# Side-chain replacements in a minibinder against a Thiomicrospira ankyrin

The starting design is a 63-residue minibinder that lays three helices against an ankyrin from Thiomicrospira. All structures, and all gains, losses and ties in binding, are computed rather than measured.

Target sequence: MALFSADTTLREPFSLLVGKLLSEEGIKAEDVFFHALESEADAQMNYWVVRLLIERKAVDPLLAISQDAVGAAVKPLHAACLLHNIGALAALLDIKAYEASPLGKDYLAALRICQKQGFDQGAGLMMAHAKKLDFLDALLMTLQGLKPH

Starting design: MSRSRRRRRSRRERERLRRELLNGTPNPYVRGFVDSIFDAALGYSHSPDSRLGRALRWFRDNA

Predicted starting complex, target first:
């Protein structure tokens, strides 16, 4: 199973697009962000839009997303898992909060969402991220209800 | 200027921007995103019946 990998040749075209969109008076960064989370289009498109919005500090990637009509709220990491959006998930995993501790409550909840929904590509990406940071064994123990060493 | 004229003007301005972005952007990934964001900006992305709305409903009911 191949894991998602960003195509860095797309960074510049998407940087120009995002910059131009954000300079337009009638376009809100949050709407671009929500669209990239919902989009079923290409994973590279979703990755670069989300990553660039975060890099530009145009959105808060830790701020909960809610709809009053539904009566629920989730963080962007959880939304990407719920929407099976591998590109957005990959971009969100690169933020400092998830590099500092992939054992936090939000990270564990997102991984459990992936598992409950059968989003194997997302679960694989999150476990690979934890492995890169040397947290995989601790993560797996925590998911089993065991305390890491 | 009436409220309906301002709305028509704003819609025309958005359509002009969309066309400018599409004409200046030969990359198919960028073109695909431009096409989809302008459809969403017409007011469908915040509906409880959207993919995000349904995802929030699933989370409420199953998590």
């Amino acid at each position: 199973m191949a894991l998602f990998s960003a195509d860095t040749t797309l960074r510049e075209p998407f940087s120009l697009l995002v910059g131009k969109l954000l300079s337009e008076e009638g376009i809100k960064a949050e709407d671009v962000f929500f669209h990239a989370l919902e989009s079923e289009a290409d994973a590279q498109m979703n990755y670069w839009v989300v990553r660039l919005l975060i890099e530009r500090k145009a959105v808060d990637p830790l701020l909960a997303i809610s709809q009053d009509a539904v009566g629920a709220a989730v963080k962007p990491l959880h939304a990407a898992c719920l929407l099976h959006n591998i590109g957005a998930l990959a971009a969100l995993l690169d933020i400092k909060a998830y590099e500092a501790s992939p054992l936090g409550k939000d990270y564990l909840a997102a991984l459990r969402i992936c598992q409950k929904q059968g989003f194997d590509q997302g679960a694989g990406l999150m476990m690979a991220h934890a492995k890169k940071l040397d947290f995989l064994d601790a993560l797996l123990m925590t998911l089993q209800g065991l305390k890491p060493h | 200027m009436s409220r309906s004229r301002r709305r028509r003007r704003s819609r025309r301005e958005r359509e002009r921007l969309r066309r400018e972005l599409l004409n200046g952007t030969p990359n198919p990934y960028v073109r695909g995103f431009v096409d989809s964001i302008f459809d969403a900006a017409l007011g469908y992305s915040h509906s409880p019946d959207s993919r995000l709305g349904r995802a929030l409903r699933w989370f409420r009911d199953n998590a």

Binder helix 1 touches target L17, K20, L21 and E24. Helix 2 inserts binder F33 into a largely hydrophobic pocket that includes target F14, L17, M45 and V49. A loop then passes target F34 and Q67, leading to helix 3, which rests on target A72, V74, L82 and L83. Each mutant is made from, and compared with, the best design so far, called the parent sequence.

## L21->E

With L21->E, the binder is predicted to grip the target about as well as before. The helix 1 leucine lies against target L17, K20 and L21, whereas glutamate finds no lasting partner, despite the nearby lysine. New contacts from binder I37 to target L21 and binder F38 to target I27 may compensate. The replacement is not kept.

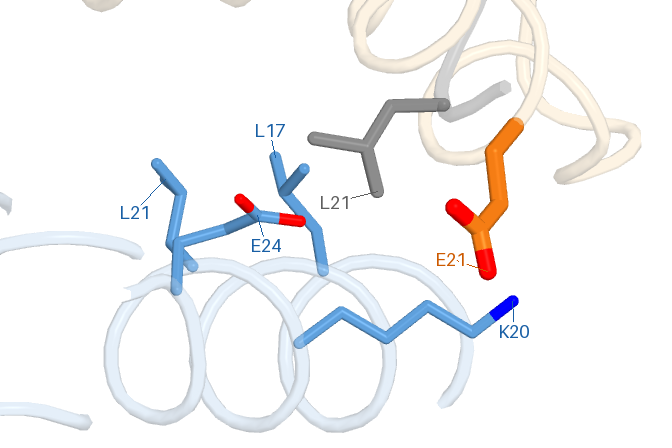
Binder L21->E, with the old side chain in gray, the new one in orange, and target L17, K20, L21 and E24 in blue. Throughout, dashed lines are the polar contacts of just the one model drawn; the description keeps to bonds found in a majority of the models.

## W58->S

As a result of W58->S, modelled affinity is essentially unchanged. The helix 3 tryptophan covers target L82, K116 and Q117, and the small serine gives up these contacts. The ring appears dispensable, perhaps because binder L52 now meets target F34 and L83. The parent sequence stands.

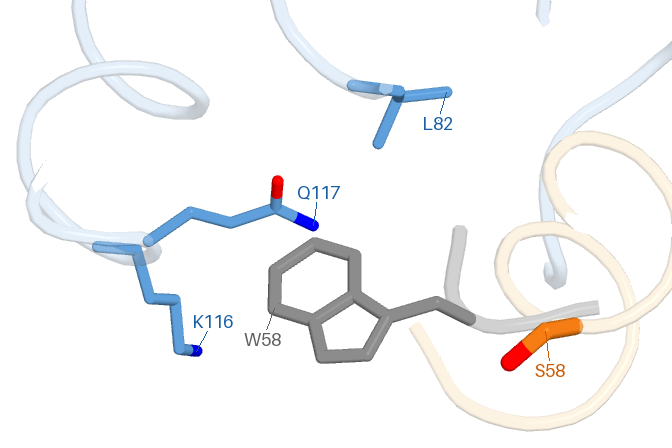
Binder W58->S beside target L82, K116 and Q117.

## V30->T

The computed affinity of the V30->T mutant comes out even with the parent sequence. Threonine resembles valine in shape and touches the same target residues from helix 2: P13, F14 and L17. Its hydroxyl seems tolerated without adding anything, and valine stays.

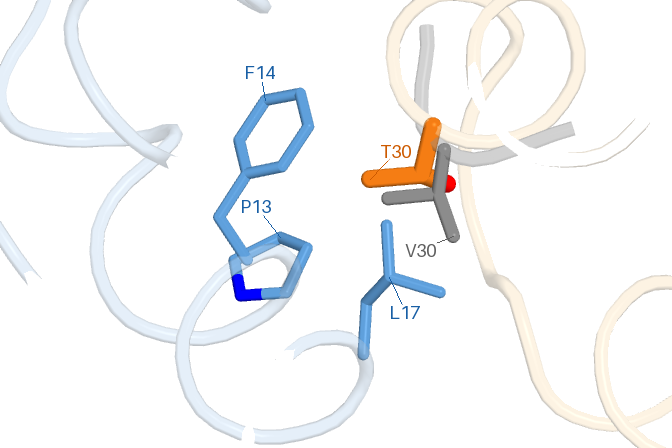
Binder V30->T with target P13, F14 and L17.

## R60->K

Per the model, R60->K probably lowers affinity for the target. The helix 3 arginine hydrogen-bonds to the backbone of target V70 and leans on target A72. The lysine mutant cannot be placed reliably, so its contacts are unknown. Since both residues are positive, arginine's reach or hydrogen-bonding geometry may matter more than charge. Arginine is retained.

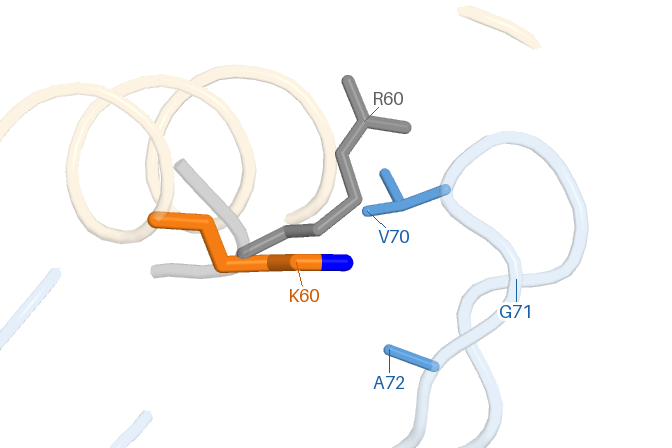
Binder R60->K near target V70, G71 and A72.

## F33->Y/H46->V

With F33->Y/H46->V, predicted binding improves over the parent sequence. Tyrosine stays in the pocket of target F14, L17, M45 and V49, trades target V32 and A36 for A41, and adds a hydrogen bond to target N46. In the binder loop, valine preserves histidine's contact with target F34 and the backbone hydrogen bond to target Q67, while also packing against that glutamine. Either replacement could be responsible, and both enter the parent sequence.

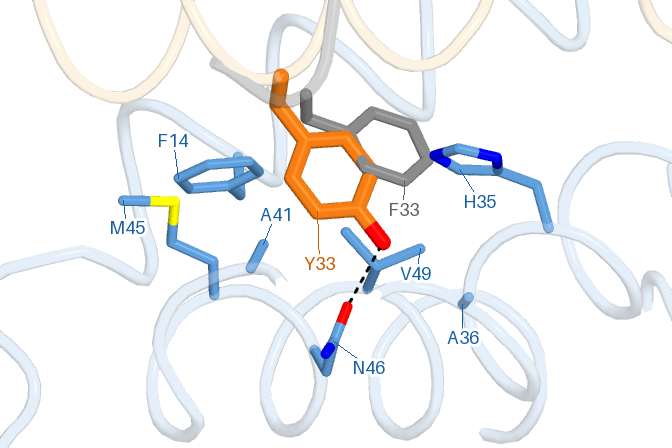
Binder F33->Y among target F14, H35, A41, M45, N46 and V49.

## L56->I

The effect of L56->I on modelled binding is strongly negative. The helix 3 leucine nestles among target S66, A72, A73 and V74, and the mutant has no dependable bound arrangement. Isoleucine is similarly hydrophobic but branches closer to the backbone, which may fit this site or the helix less well. Leucine stays.

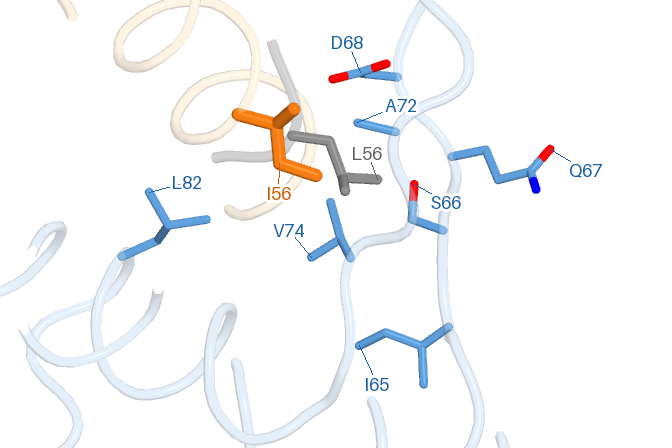
Binder L56->I with target S66, Q67, A72, V74 and L82.

## Y44->R

With Y44->R, the binder is expected to hold the target less tightly. The loop tyrosine only grazes target G26 and D31. Arginine makes a hydrogen bond to target D31 through its backbone, and binder L21 gains contact with target L21. These gains do not explain the decline, and the mutant is dropped.

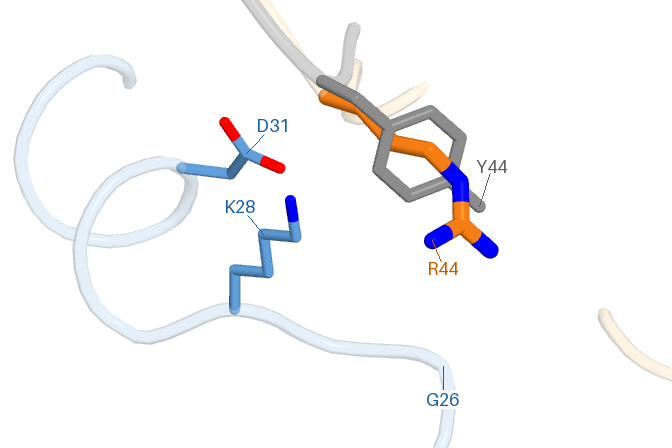
Binder Y44->R near target G26, K28 and D31.

## L56->Q

As a result of L56->Q, predicted affinity decreases sharply. No trustworthy placement shows what becomes of leucine's contacts with target S66 and A72 to V74. Since polar glutamine and nonpolar isoleucine both fare badly, the site seems to depend on leucine's shape and not just its hydrophobicity. The parent sequence is unchanged.

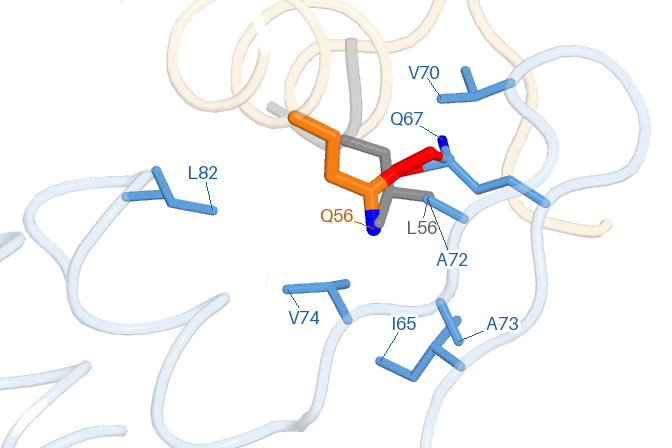
Binder L56->Q with target I65, Q67, A72, A73 and V74.

## E20->D/R57->Q

The modelled affinity of the E20->D/R57->Q mutant falls behind that of the parent sequence. In helix 1, binder E20 forms a salt bridge with target K20, although it also lies near the like-charged target E24. The shorter aspartate keeps no stable contact. In helix 3, glutamine settles against target V70, which arginine only brushes. The lost bridge is a plausible cost, but the binder also shifts and the two replacements cannot be separated. Neither is kept.

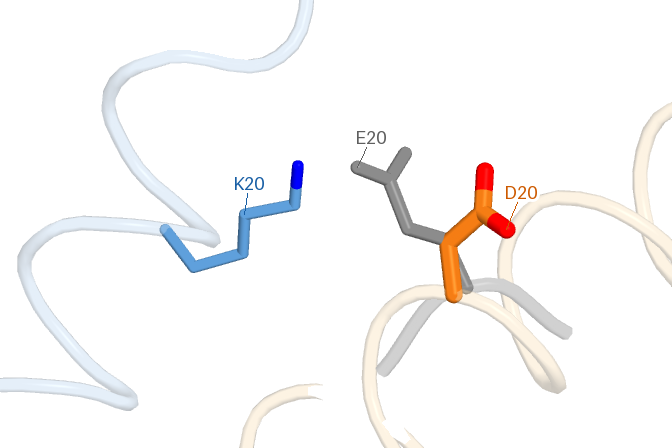
Binder E20->D beside target K20.

## F59->I

Per the model, F59->I probably weakens binding. The helix 3 phenylalanine spans target V74, L82 and I113, while isoleucine reaches only the first two. Binder W58 picks up target I113, but the binder loop loses some packing with target Q67 and A69. A flat ring may suit this surface better than a branched chain, and phenylalanine remains.

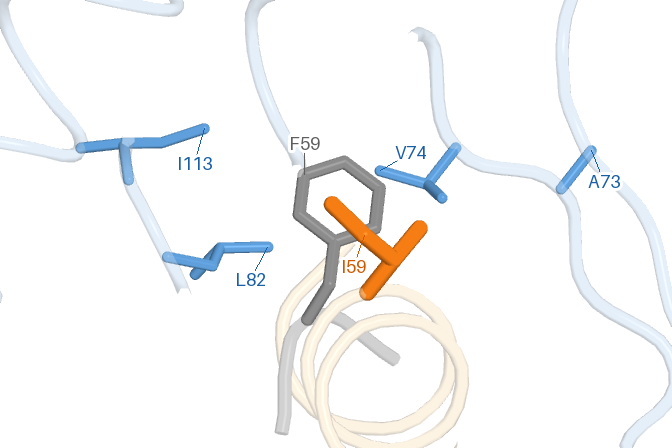
Binder F59->I with target A73, V74, L82 and I113.

## R16->Q

With R16->Q, computed binding deteriorates relative to the parent sequence. The helix 1 arginine makes glancing contact with target E24, and glutamine has no persistent partner. Losing a positive charge near that glutamate may be the cost, even though binder R9 gains a hydrogen bond to the backbone of target E25. The replacement is set aside.

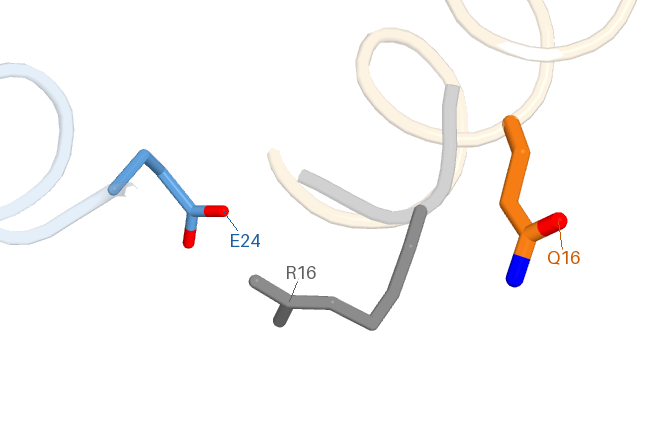
Binder R16->Q near target E24.

## G53->N

The predicted effect of G53->N on binding is negative. Glycine in helix 3 scarcely meets target V70, whereas asparagine rests against it. Other contacts rearrange: binder L56 gains target Q67 and V70, but binder Y33 loses target L17 and binder V46 loses target F34. The added bulk may disturb the fit elsewhere, and glycine stays.

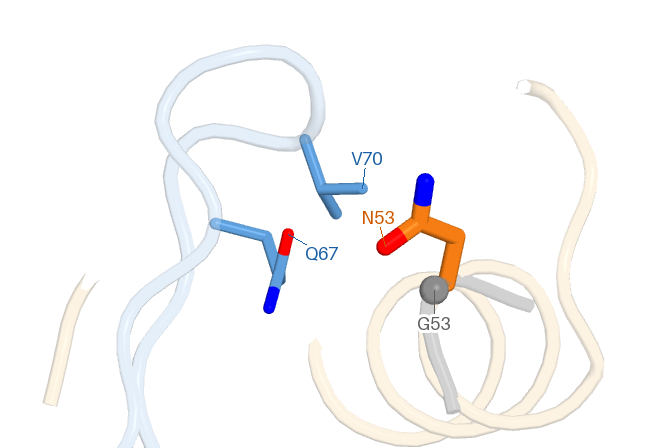
Binder G53->N beside target Q67 and V70.

## V30->M/I37->N

With V30->M/I37->N, the binder's modelled grip is about the same. Methionine keeps valine's contacts with target P13, F14 and L17. Further along helix 2, asparagine touches target H35 as isoleucine does and adds a hydrogen bond to target S39. Binder Y29 gains target F14 and D42, while binder Y33 loses target H35 and A41, so the changes may cancel. Neither replacement is adopted.

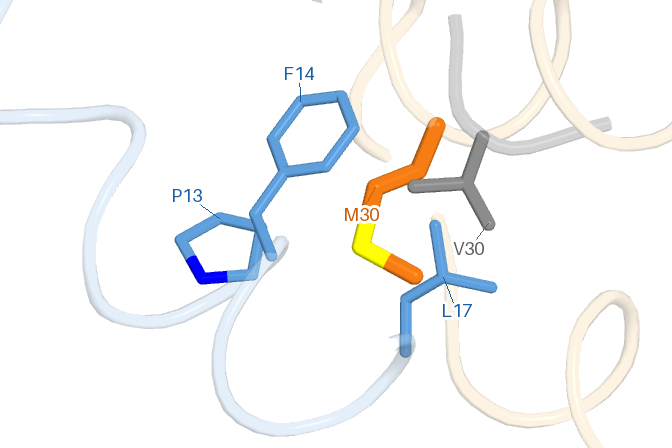
Binder V30->M with target P13, F14 and L17.

## I37->H

As a result of I37->H, predicted affinity increases greatly. Isoleucine lies against target H35, whereas histidine meets target A41. Contacts change along helix 2: binder Y29 gains target F14, D42 and Q44, while binder V30 loses target L17 and binder Y33 loses target F14. The polar ring may seat the helix better against this target loop, although the contacts alone hardly explain so large a gain. Histidine joins the parent sequence.

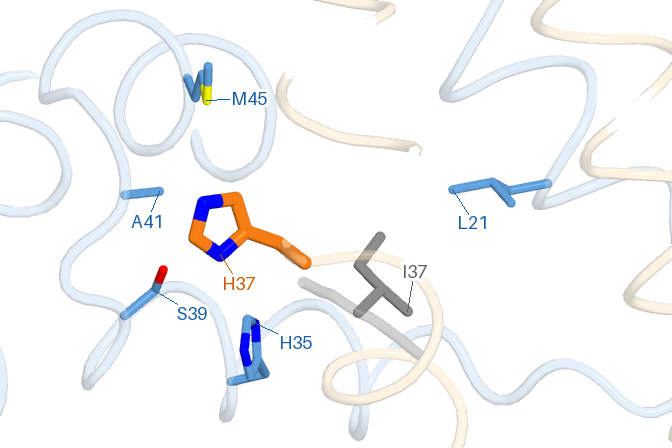
Binder I37->H among target L21, H35, S39, A41 and M45.

## Y33->F/R60->Q

The computed affinity of the Y33->F/R60->Q mutant comes out far behind the parent sequence. Beforehand, binder Y33 touches target L17, M45 and V49, and binder R60 bonds to the backbone of target V70. Afterwards, the binder's position is uncertain. The earlier lysine result makes the loss of arginine a suspect, but removing the tyrosine hydroxyl may also contribute. Both replacements are discarded.

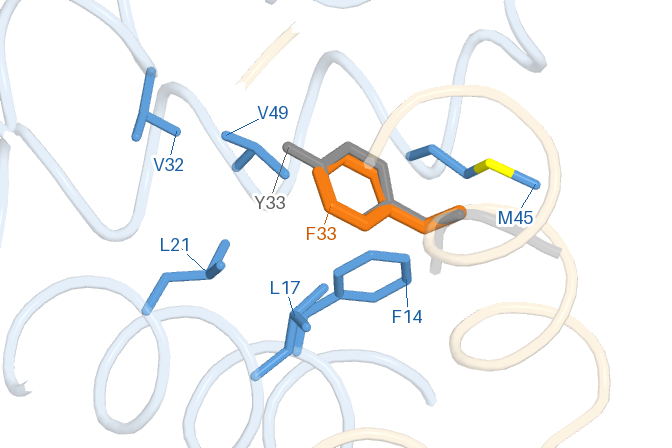
Binder Y33->F with target F14, L17, M45 and V49.

## F59->H

Per the model, F59->H probably does not alter affinity. Histidine retains phenylalanine's contacts with target V74 and L82 but loses target I113. Isoleucine loses the same contact and does worse, albeit in an earlier parent sequence, which suggests that a flat ring matters more than reaching target I113. Phenylalanine is retained.

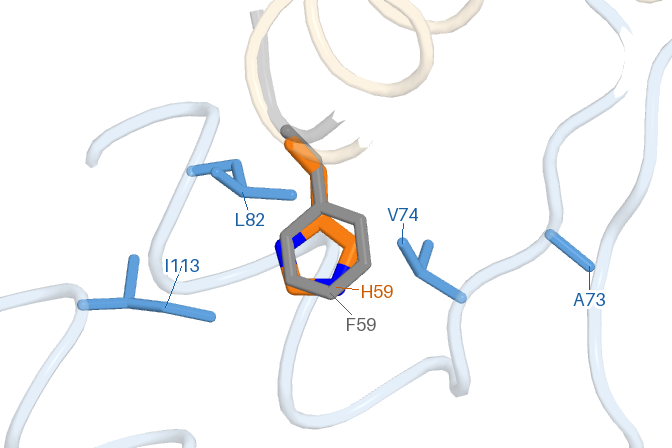
Binder F59->H beside target A73, V74, L82 and I113.

## L56->I/R60->E

With L56->I/R60->E, predicted binding deteriorates against the parent sequence. Isoleucine keeps target V74 but exchanges target S66, Q67, A72 and A73 for I65 and V70. Glutamate cannot donate arginine's hydrogen bond to the target V70 backbone and only skims target G71. Both positions are sensitive when changed alone, so both may contribute, and neither replacement is carried forward.

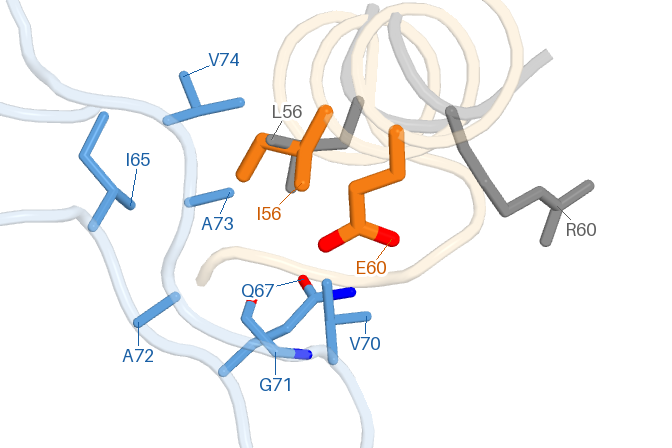
Binder L56->I/R60->E with target I65, Q67, V70, G71, A72 and V74.

## R9->L

The effect of R9->L on modelled binding is positive. Arginine, in the loop before helix 1, has no settled contact, while leucine lies against target G26 and I27. This small added patch of nonpolar packing probably accounts for the gain, and leucine is kept.

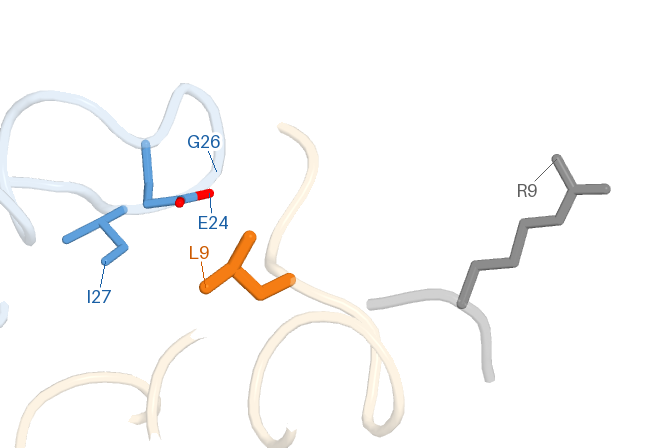
Binder R9->L near target E24, G26 and I27, with the old binder laid onto the new pose.

## The resulting design and what the target favors

The best design overall carries R9->L/F33->Y/I37->H/H46->V. It is predicted to bind far better than the starting design, through a confidently modelled interface.

Final design: MSRSRRRRLSRRERERLRRELLNGTPNPYVRGYVDSHFDAALGYSVSPDSRLGRALRWFRDNA

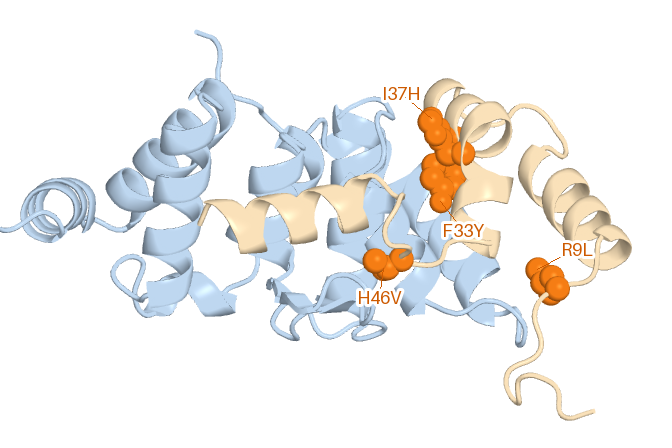
The whole final complex, with the target in pale blue, the binder in pale orange and side chains that differ from the start as orange spheres.

On binder helix 3, the predictions favor leucine at 56 against the target strands, arginine at 60 to reach the target V70 backbone, a flat ring at 59 over target V74 and L82, and glycine over asparagine at 53. On helix 2, they favor histidine at 37 beside target A41, the largest single gain. Binder Y33 in the hydrophobic pocket and binder V46 beside target F34 and Q67 are supported as a pair. Nearer the binder's N terminus, they favor leucine at 9 against target G26 and I27, arginine at 16 opposite target E24 and, less certainly, glutamate at 20 opposite target K20.

Binder positions 21, 30 and 58 tolerate the replacements tried, so lying at the interface does not make a residue essential. The predictions argue against isoleucine or glutamine at binder position 56, isoleucine at 59, arginine at 44, and giving up the arginines at 16 and 60. At positions 56 and 60, even a replacement that preserves hydrophobicity or charge is expected to weaken binding.